The target is an antibiotic biosynthesis monooxygenase from the Terrabacteria group: MIATEKGNMMISPKQPGTVLKMRAKAGKGDALFELTNKLHYNGDPDGPVDWILCQDDKDSDILWAFEFYKDADSFIRHFTNPAIEDGHDQVLELLAEMPMRVEVHAAFSSFQAK

The starting binder is a nanobody, numbered sequentially along its chain: QVQLVESGGGLVQAGDSLRVSCAGSGFTSRIIARGWFRQAPGKEREFVASIRKSGRIKYADSVRGRFTISRDNAESMMYLQMNSLKPEDTAVYYCAAGDPANFGYDSPDNYDYWGQGTQVTVSS

Modelled complex:
């Protein structure tokens, strides 16, 4: 089941990840969501193995992102990929302020339990 | 062990140029960004410039067009060329190294290693 589990697994314990809070410029929340979603689907093999993009319930210009990577090496390669860095610059142009970013690791995931 | 040592600070007059350098040793593959920060008396340490392993460079708005960051990877050296210096540029300049994501390049908290600093004083 290793190959099948690898193909079906989303988030596993110990995987490195980030939690982001991003505040778009006034009225740019939809543009921020669209761009961020496109960057996640760009197919970087070192990109997040899973992610959740959330719109803040009180402010549609705020996006919360939860992203998890295969391992520490994949995380480093993703954040040094020039195409990803170009996409991040486009994101920064839509933001009212620098994102809040917290590095985390998965301690438990209900996806793995399923 | 990662070590960073700044040099090249000094006293100059407004309008002058000065180059500060940072010698690095003991780098690991986790060092993906290097940067310059500065701290004026009574103020918090502030971002000046960064350069990533990819070669991507960022500047604080206050120095854009006047300061240039560069590196010599063969010798683990990083430089900050400071032109058209102003009294407001007076500060201790620190080099830093770590693995900040592109969204965190300007936060001191995302850099794990720091030099001792070099003083730059710009008189009017």
């Amino acid at each position: 089941m290793i190959a099948t589990e690898k193909g079906n697994m989303m988030i596993s314990p110990k995987q490195p990840g980030t939690v982001l809070k991003m505040r778009a410029k006034a009225g740019k929340g939809d543009a921020l969501f669209e761009l961020t979603n496109k960057l996640h689907y760009n197919g970087d093999p070192d990109g997040p193995v899973d992610w959740i993009l959330c719109q803040d319930d009180k402010d549609s210009d705020i996006l919360w992102a939860f992203e998890f990577y295969k391992d520490a090496d994949s995380f480093i390669r993703h954040f040094t990929n020039p195409a990803i860095e170009d996409g991040h610059d486009q994101v920064l142009e839509l933001l009212a302020e620098m994102p809040m970013r917290v590095e985390v690791h998965a301690a438990f995931s209900s996806f793995q339990a399923k | 062990q990662v070590q960073l040592v700044e040099s090249g600070g000094g006293l100059v007059q407004a309008g002058d140029s000065l180059r500060v350098s940072c010698a690095g040793s003991g780098f690991t593959s986790r060092i993906i960004a290097r940067g310059w920060f500065r701290q004026a008396p009574g103020k918090e340490r502030e971002f000046v410039a960064s350069i990533r392993k990819s070669g991507r460079i960022k500047y604080a708005d206050s120095v854009r067009g006047r300061f240039t960051i560069s590196r010599d990877n063969a010798e683990s050296m990083m430089y900050l060329q400071m032109n058209s210096l102003k009294p407001e540029d007076t500060a201790v300049y620190y080099c830093a190294a770590g693995d900040p994501a592109n969204f965190g390049y300007d936060s001191p908290d995302n850099y794990d290693y720091w030099g001792q600093g070099t003083q730059v004083t710009v008189s009017s």

The site combines a helical stretch of the target, from Phe75 to Leu92, with neighbouring strand and loop residues, mixing hydrophobic and charged side chains. Every structure and outcome here is computed, and none rests on a binding measurement. Each mutant is made from, and compared with, the best design so far, called the template.

Problem: What happens with valine in place of Phe103 and leucine in place of Asp106, both in the binder's CDR3?

Solution: Predicted affinity is much lower. Phe103 lies against the target's Leu20, His88, Val91, Leu92 and Pro99, and Asp106 against Met98. The mutant cannot be placed reliably. Valine may be too small for that hydrophobic patch, but the edits cannot be judged separately.

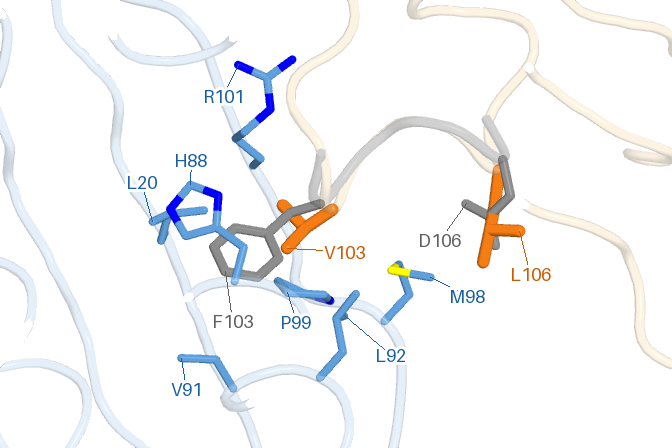
Valine 103 and leucine 106 overlaid on the template's pose near target Leu92 and Met98, with old side chains gray, new ones orange and target residues blue. In every panel, a dashed line is a polar contact in that particular model; the discussion ignores those that don't recur across predictions.

Problem: Can lysine serve in place of Arg52, in CDR2?

Solution: It gives lower predicted affinity and an uncertain pose. Arg52 forms a salt bridge with the target's Glu85 and a hydrogen bond to the Phe79 backbone. Lysine keeps the charge but probably cannot bridge both partners as arginine's branched tip does.

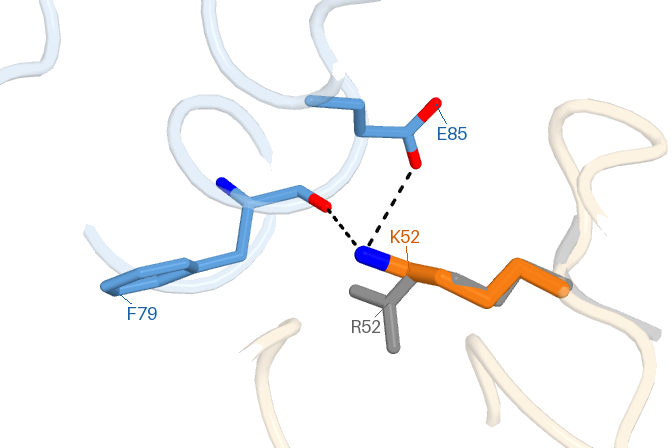
Lysine in place of Arg52, with target Phe79 and Glu85.

Problem: How about glycine in place of Arg30, in CDR1, with leucine in place of Phe103?

Solution: Again predicted affinity is lower, and no dependable pose emerges. Arg30 only grazes the target's Ala72 here, whereas Phe103 covers the hydrophobic patch. Losing the ring may be the cost, though glycine could also loosen CDR1.

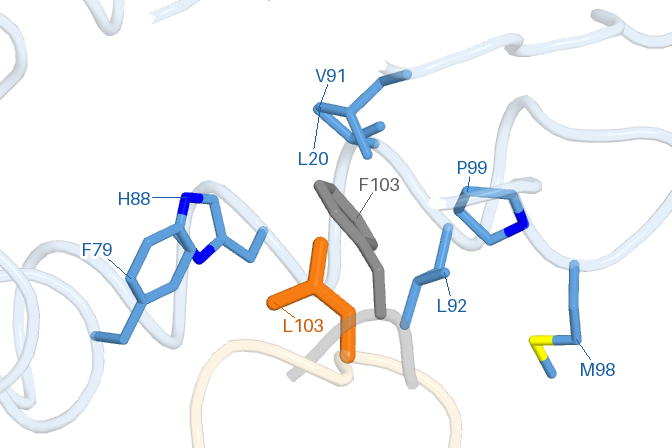
Leucine in place of Phe103, with the target patch around His88 and Leu92.

Problem: What does asparagine do in place of Arg52?

Solution: Predicted affinity ends up far lower, with the pose unresolved. Short and neutral, asparagine cannot form the salt bridge to the target's Glu85. Together with lysine, it suggests that both charge and shape matter.

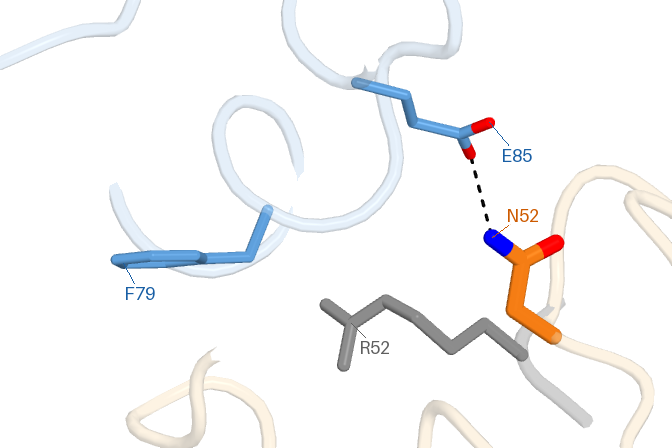
Asparagine in place of Arg52, with target Phe79 and Glu85.

Problem: What follows from tyrosine in place of Arg52, lysine in place of Arg56 and leucine in place of Phe103?

Solution: The result is much lower predicted affinity, without a credible pose. Besides disturbing the two contact points above, this mutant replaces a CDR2 arginine that pairs with the target's Glu85, Asp86 and Asp89. Any of the edits could contribute.

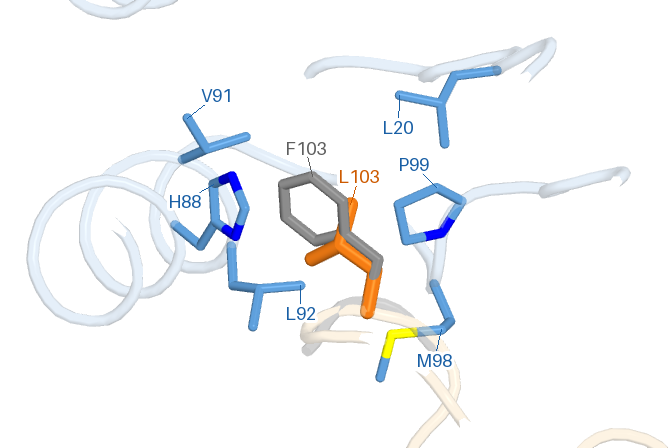
Leucine in place of Phe103, overlaid on the template's pose near target His88 and Leu92.

Problem: What about glycine in place of Ala101 and asparagine in place of Asp106, in CDR3?

Solution: Predicted affinity is far lower and the placement unclear. Ala101 rests on the target's Phe79 and Arg101, and Asp106 on Met98. Removing a methyl group and a charge may unsettle the loop.

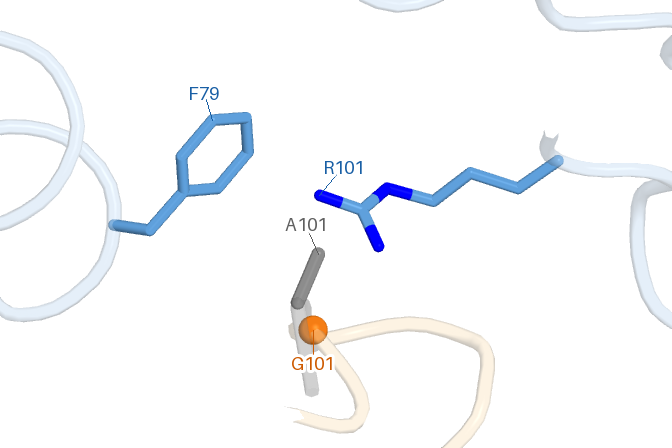
Glycine in place of Ala101, with target Phe79 and Arg101.

Problem: What comes of valine in place of Pro100, in CDR3?

Solution: Predicted affinity is much higher, and this mutant becomes the template. Proline makes no lasting contact, while valine nestles against the target's Phe75, Ile76 and Phe79, and its backbone hydrogen-bonds to Arg101. Hydrophobic burial and a less constrained backbone plausibly both help. Meanwhile binder Arg52 loses its bond to Phe79, and Arg56 trades its Glu85 salt bridge for a hydrogen bond to that residue's backbone.

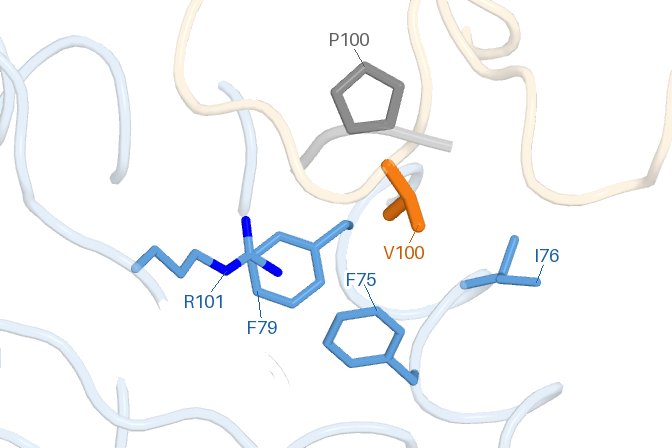
Valine in place of Pro100, with target Phe75, Ile76, Phe79 and Arg101.

Problem: How does the binder fare with arginine in place of Lys53 and methionine in place of Arg56, in CDR2, plus glutamate in place of Val100?

Solution: Its predicted affinity is far lower, and its pose indeterminate. Lys53 leans on the target's Thr80, and Arg56 pairs with Asp86 and Asp89. Methionine forfeits those salt bridges and glutamate brings charge to a hydrophobic patch, so there are several suspects.

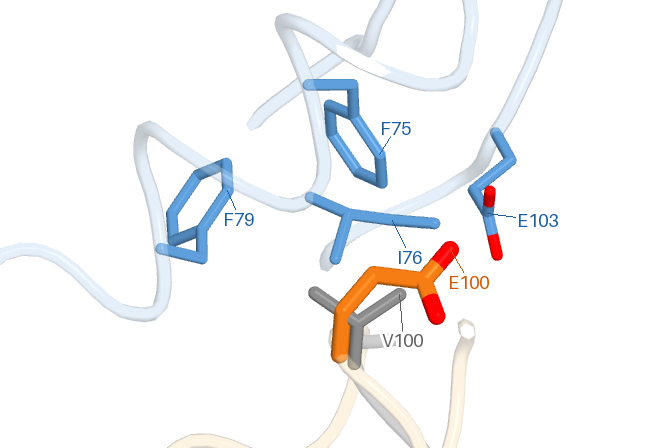
Glutamate in place of Val100, overlaid on the template's pose near target Phe75, Ile76 and Phe79.

Problem: What is the effect of leucine in place of Arg30?

Solution: This edit leaves predicted affinity much lower. In the current template, Arg30 touches the target's Ile76 and forms a salt bridge with Glu103. Leucine keeps only the Ile76 contact, which points to the charge. A new salt bridge from binder Asp99 to target Arg101 apparently cannot compensate.

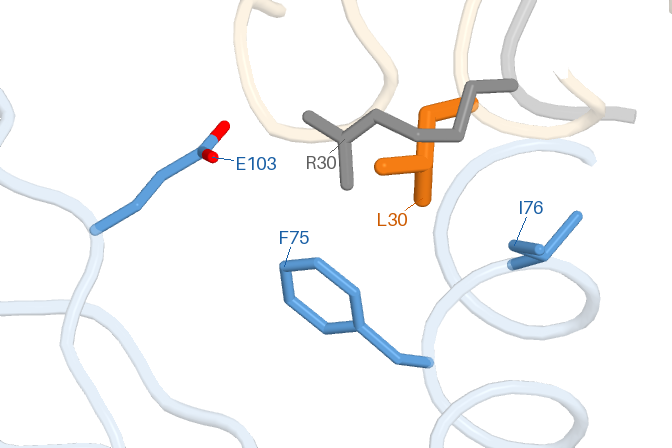
Leucine in place of Arg30, with target Ile76 and Glu103.

Problem: What happens with tryptophan in place of Phe103 and arginine in place of Gly104?

Solution: Predicted affinity is higher, making this the template. The larger ring retains the target's His88, Leu92 and Pro99 and adds Leu20, Met98 and Arg101. Arg104 lies against Met98, where glycine merely brushed Leu92. The wider coverage seems to outweigh losses elsewhere, including the salt bridge from binder Lys58 to Asp89, but the edits share the credit.

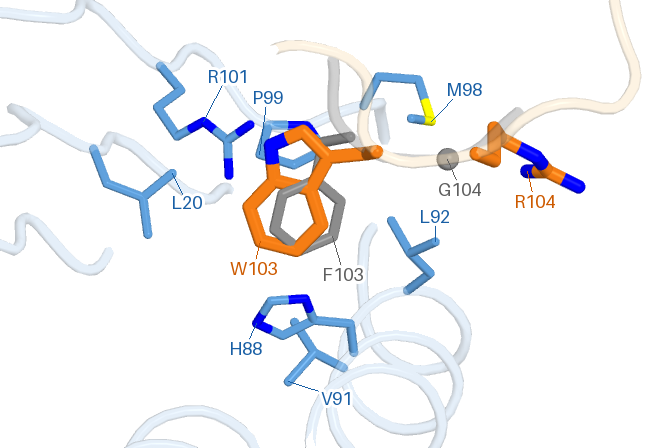
Tryptophan 103 and arginine 104, with target Leu20, His88, Leu92 and Met98.

Problem: Does valine in place of Ile32, in CDR1, matter?

Solution: Predicted affinity is essentially unchanged, and the template stays. Both branched side chains touch the target's Thr80, so isoleucine's extra carbon appears dispensable.

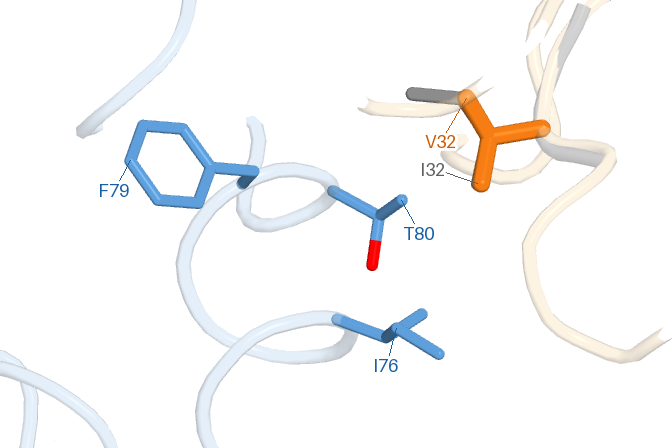
Valine in place of Ile32, with target Ile76, Phe79 and Thr80.

Problem: And isoleucine in place of Arg30?

Solution: Far lower predicted affinity follows. Isoleucine reaches the target's Ile76 but gives up the Glu103 salt bridge. In CDR3, Ala101 loses its backbone hydrogen bond to target Arg101, and Trp103 exchanges Leu20 and Met98 for Val91.

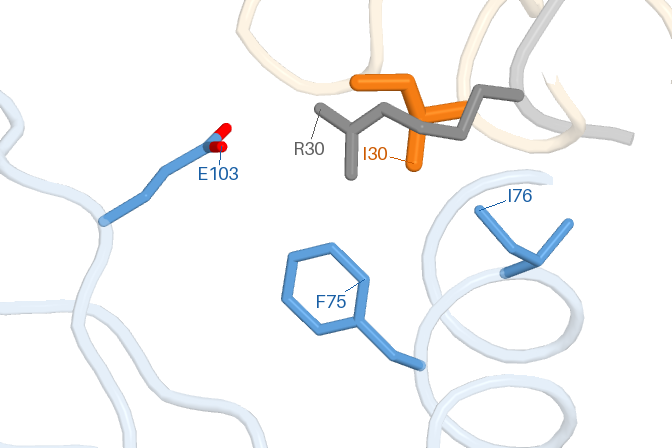
Isoleucine in place of Arg30, with target Ile76 and Glu103.

Problem: On the present template, what do glycine in place of Ala101 and asparagine in place of Asp106 do?

Solution: Predicted affinity is lower. The backbone hydrogen bond from position 101 to target Arg101 disappears, and Trp103 loses Leu20, Met98 and Arg101. Neither residue at 106 keeps a steady contact, so any effect there is probably indirect, through loop shape.

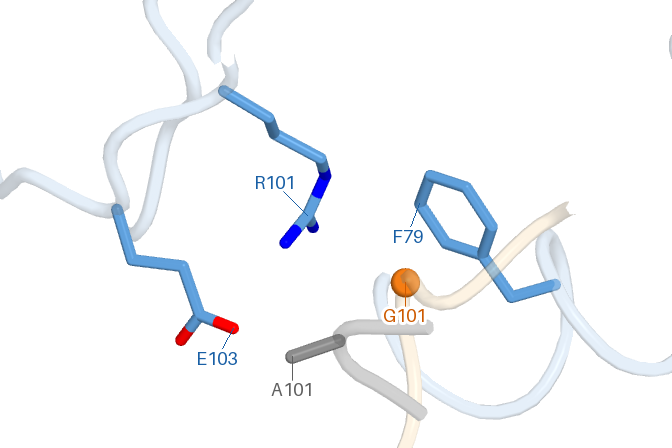
Glycine in place of Ala101, with target Phe79, Arg101 and Glu103.

Problem: What does tryptophan do in place of Arg30?

Solution: Predicted affinity comes out much lower, with no trustworthy pose. The bulky, neutral ring cannot replace the charge pairing with the target's Glu103.

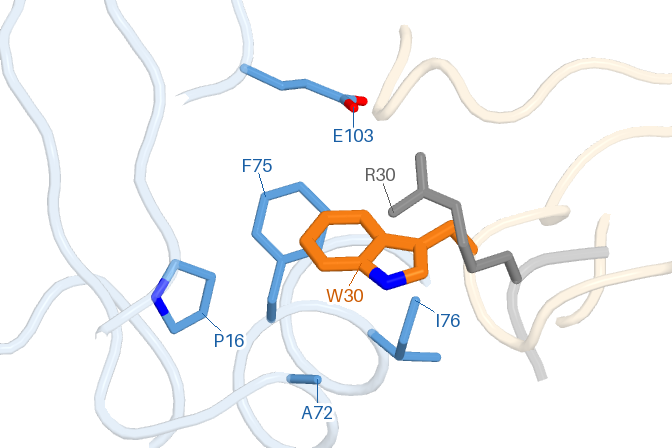
Tryptophan in place of Arg30, with target Phe75, Ile76 and Glu103.

Problem: What about alanine in place of Arg30?

Solution: Here too predicted affinity is far lower. Alanine hardly reaches the target's Ile76, and the Glu103 salt bridge is gone. With small and large neutral residues faring alike, the missing charge is a likelier cause than crowding.

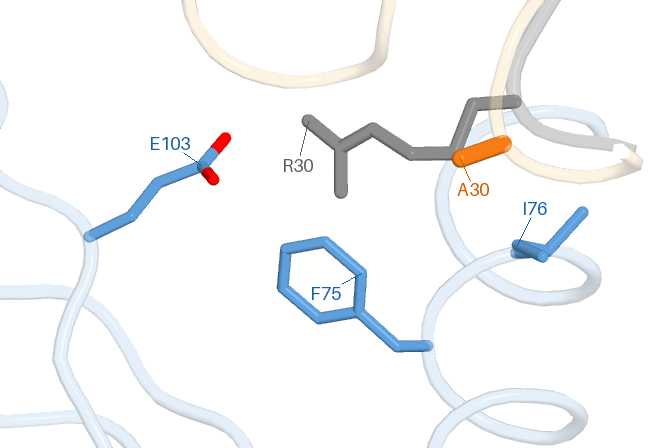
Alanine in place of Arg30, with target Ile76 and Glu103.

Problem: What results from aspartate in place of Lys58, in CDR2, with glycine in place of Ala101 and arginine in place of Asn102?

Solution: Higher predicted affinity makes this mutant the template. Position 58 has no stable contact either way, and Arg102 only skims the target's Met98 and Arg101. Gly101 keeps the backbone hydrogen bond this time, so glycine's effect seems to depend on context. Trp103 gains Val91, and binder Asp99 no longer sits near the like-charged Glu103, although Arg56 loses its bonds to Glu85 and Asp86. Less repulsion may help, but the contacts single out no edit.

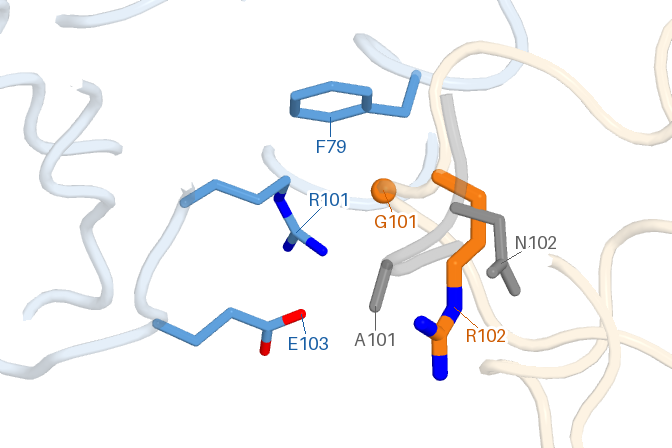
Glycine 101 and arginine 102, with target Phe79, Arg101 and Glu103.

Problem: How does asparagine fare in place of Arg56?

Solution: Predicted affinity is lower, so the template stands. A salt bridge with the target's Asp89 gives way to a hydrogen bond with Glu85, probably a poorer match for this acidic surface.

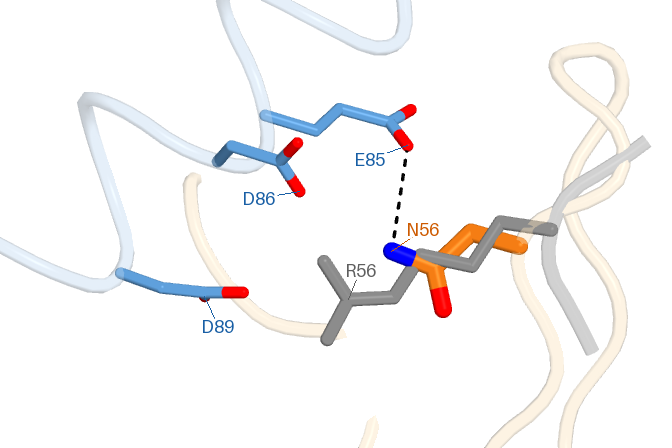
Asparagine in place of Arg56, with target Glu85, Asp86 and Asp89.

The best design carries Asp58, Val100, Gly101, Arg102, Trp103 and Arg104. Its modelled interface is confident, and its predicted affinity is much higher than at the start: QVQLVESGGGLVQAGDSLRVSCAGSGFTSRIIARGWFRQAPGKEREFVASIRKSGRIDYADSVRGRFTISRDNAESMMYLQMNSLKPEDTAVYYCAAGDVGRWRYDSPDNYDYWGQGTQVTVSS

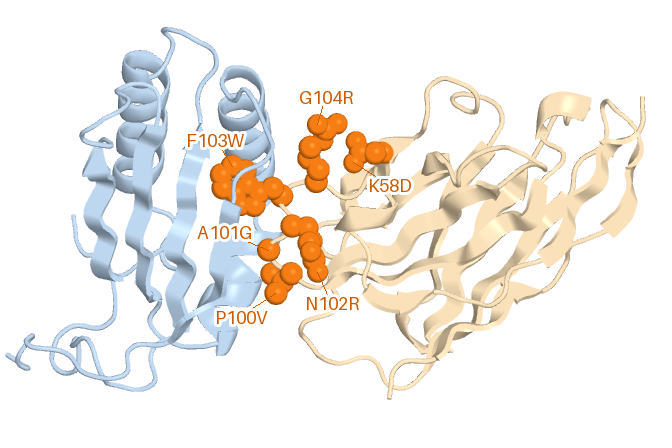
The final complex, with the target pale blue, the binder pale orange and the changed side chains as orange spheres.

The predictions favor a binder that covers two hydrophobic patches and answers the surrounding acids with arginines. Valine at binder position 100 suits the target's Phe75, Ile76 and Phe79. A large aromatic at 103 suits His88, Val91, Leu92 and Pro99, with Arg104 alongside on Leu92 and Met98, while the backbone at 101 hydrogen-bonds to target Arg101. Binder arginines at 30, 52 and 56 pair with Glu103, Glu85 and Asp89 respectively, and position 32 accepts isoleucine or valine. The models argue against neutral residues at those three arginine positions, and against even lysine at 52. Smaller side chains at 103, an acid at 100 and replacements for Asp106 also look unfavorable, though these appear only alongside other edits.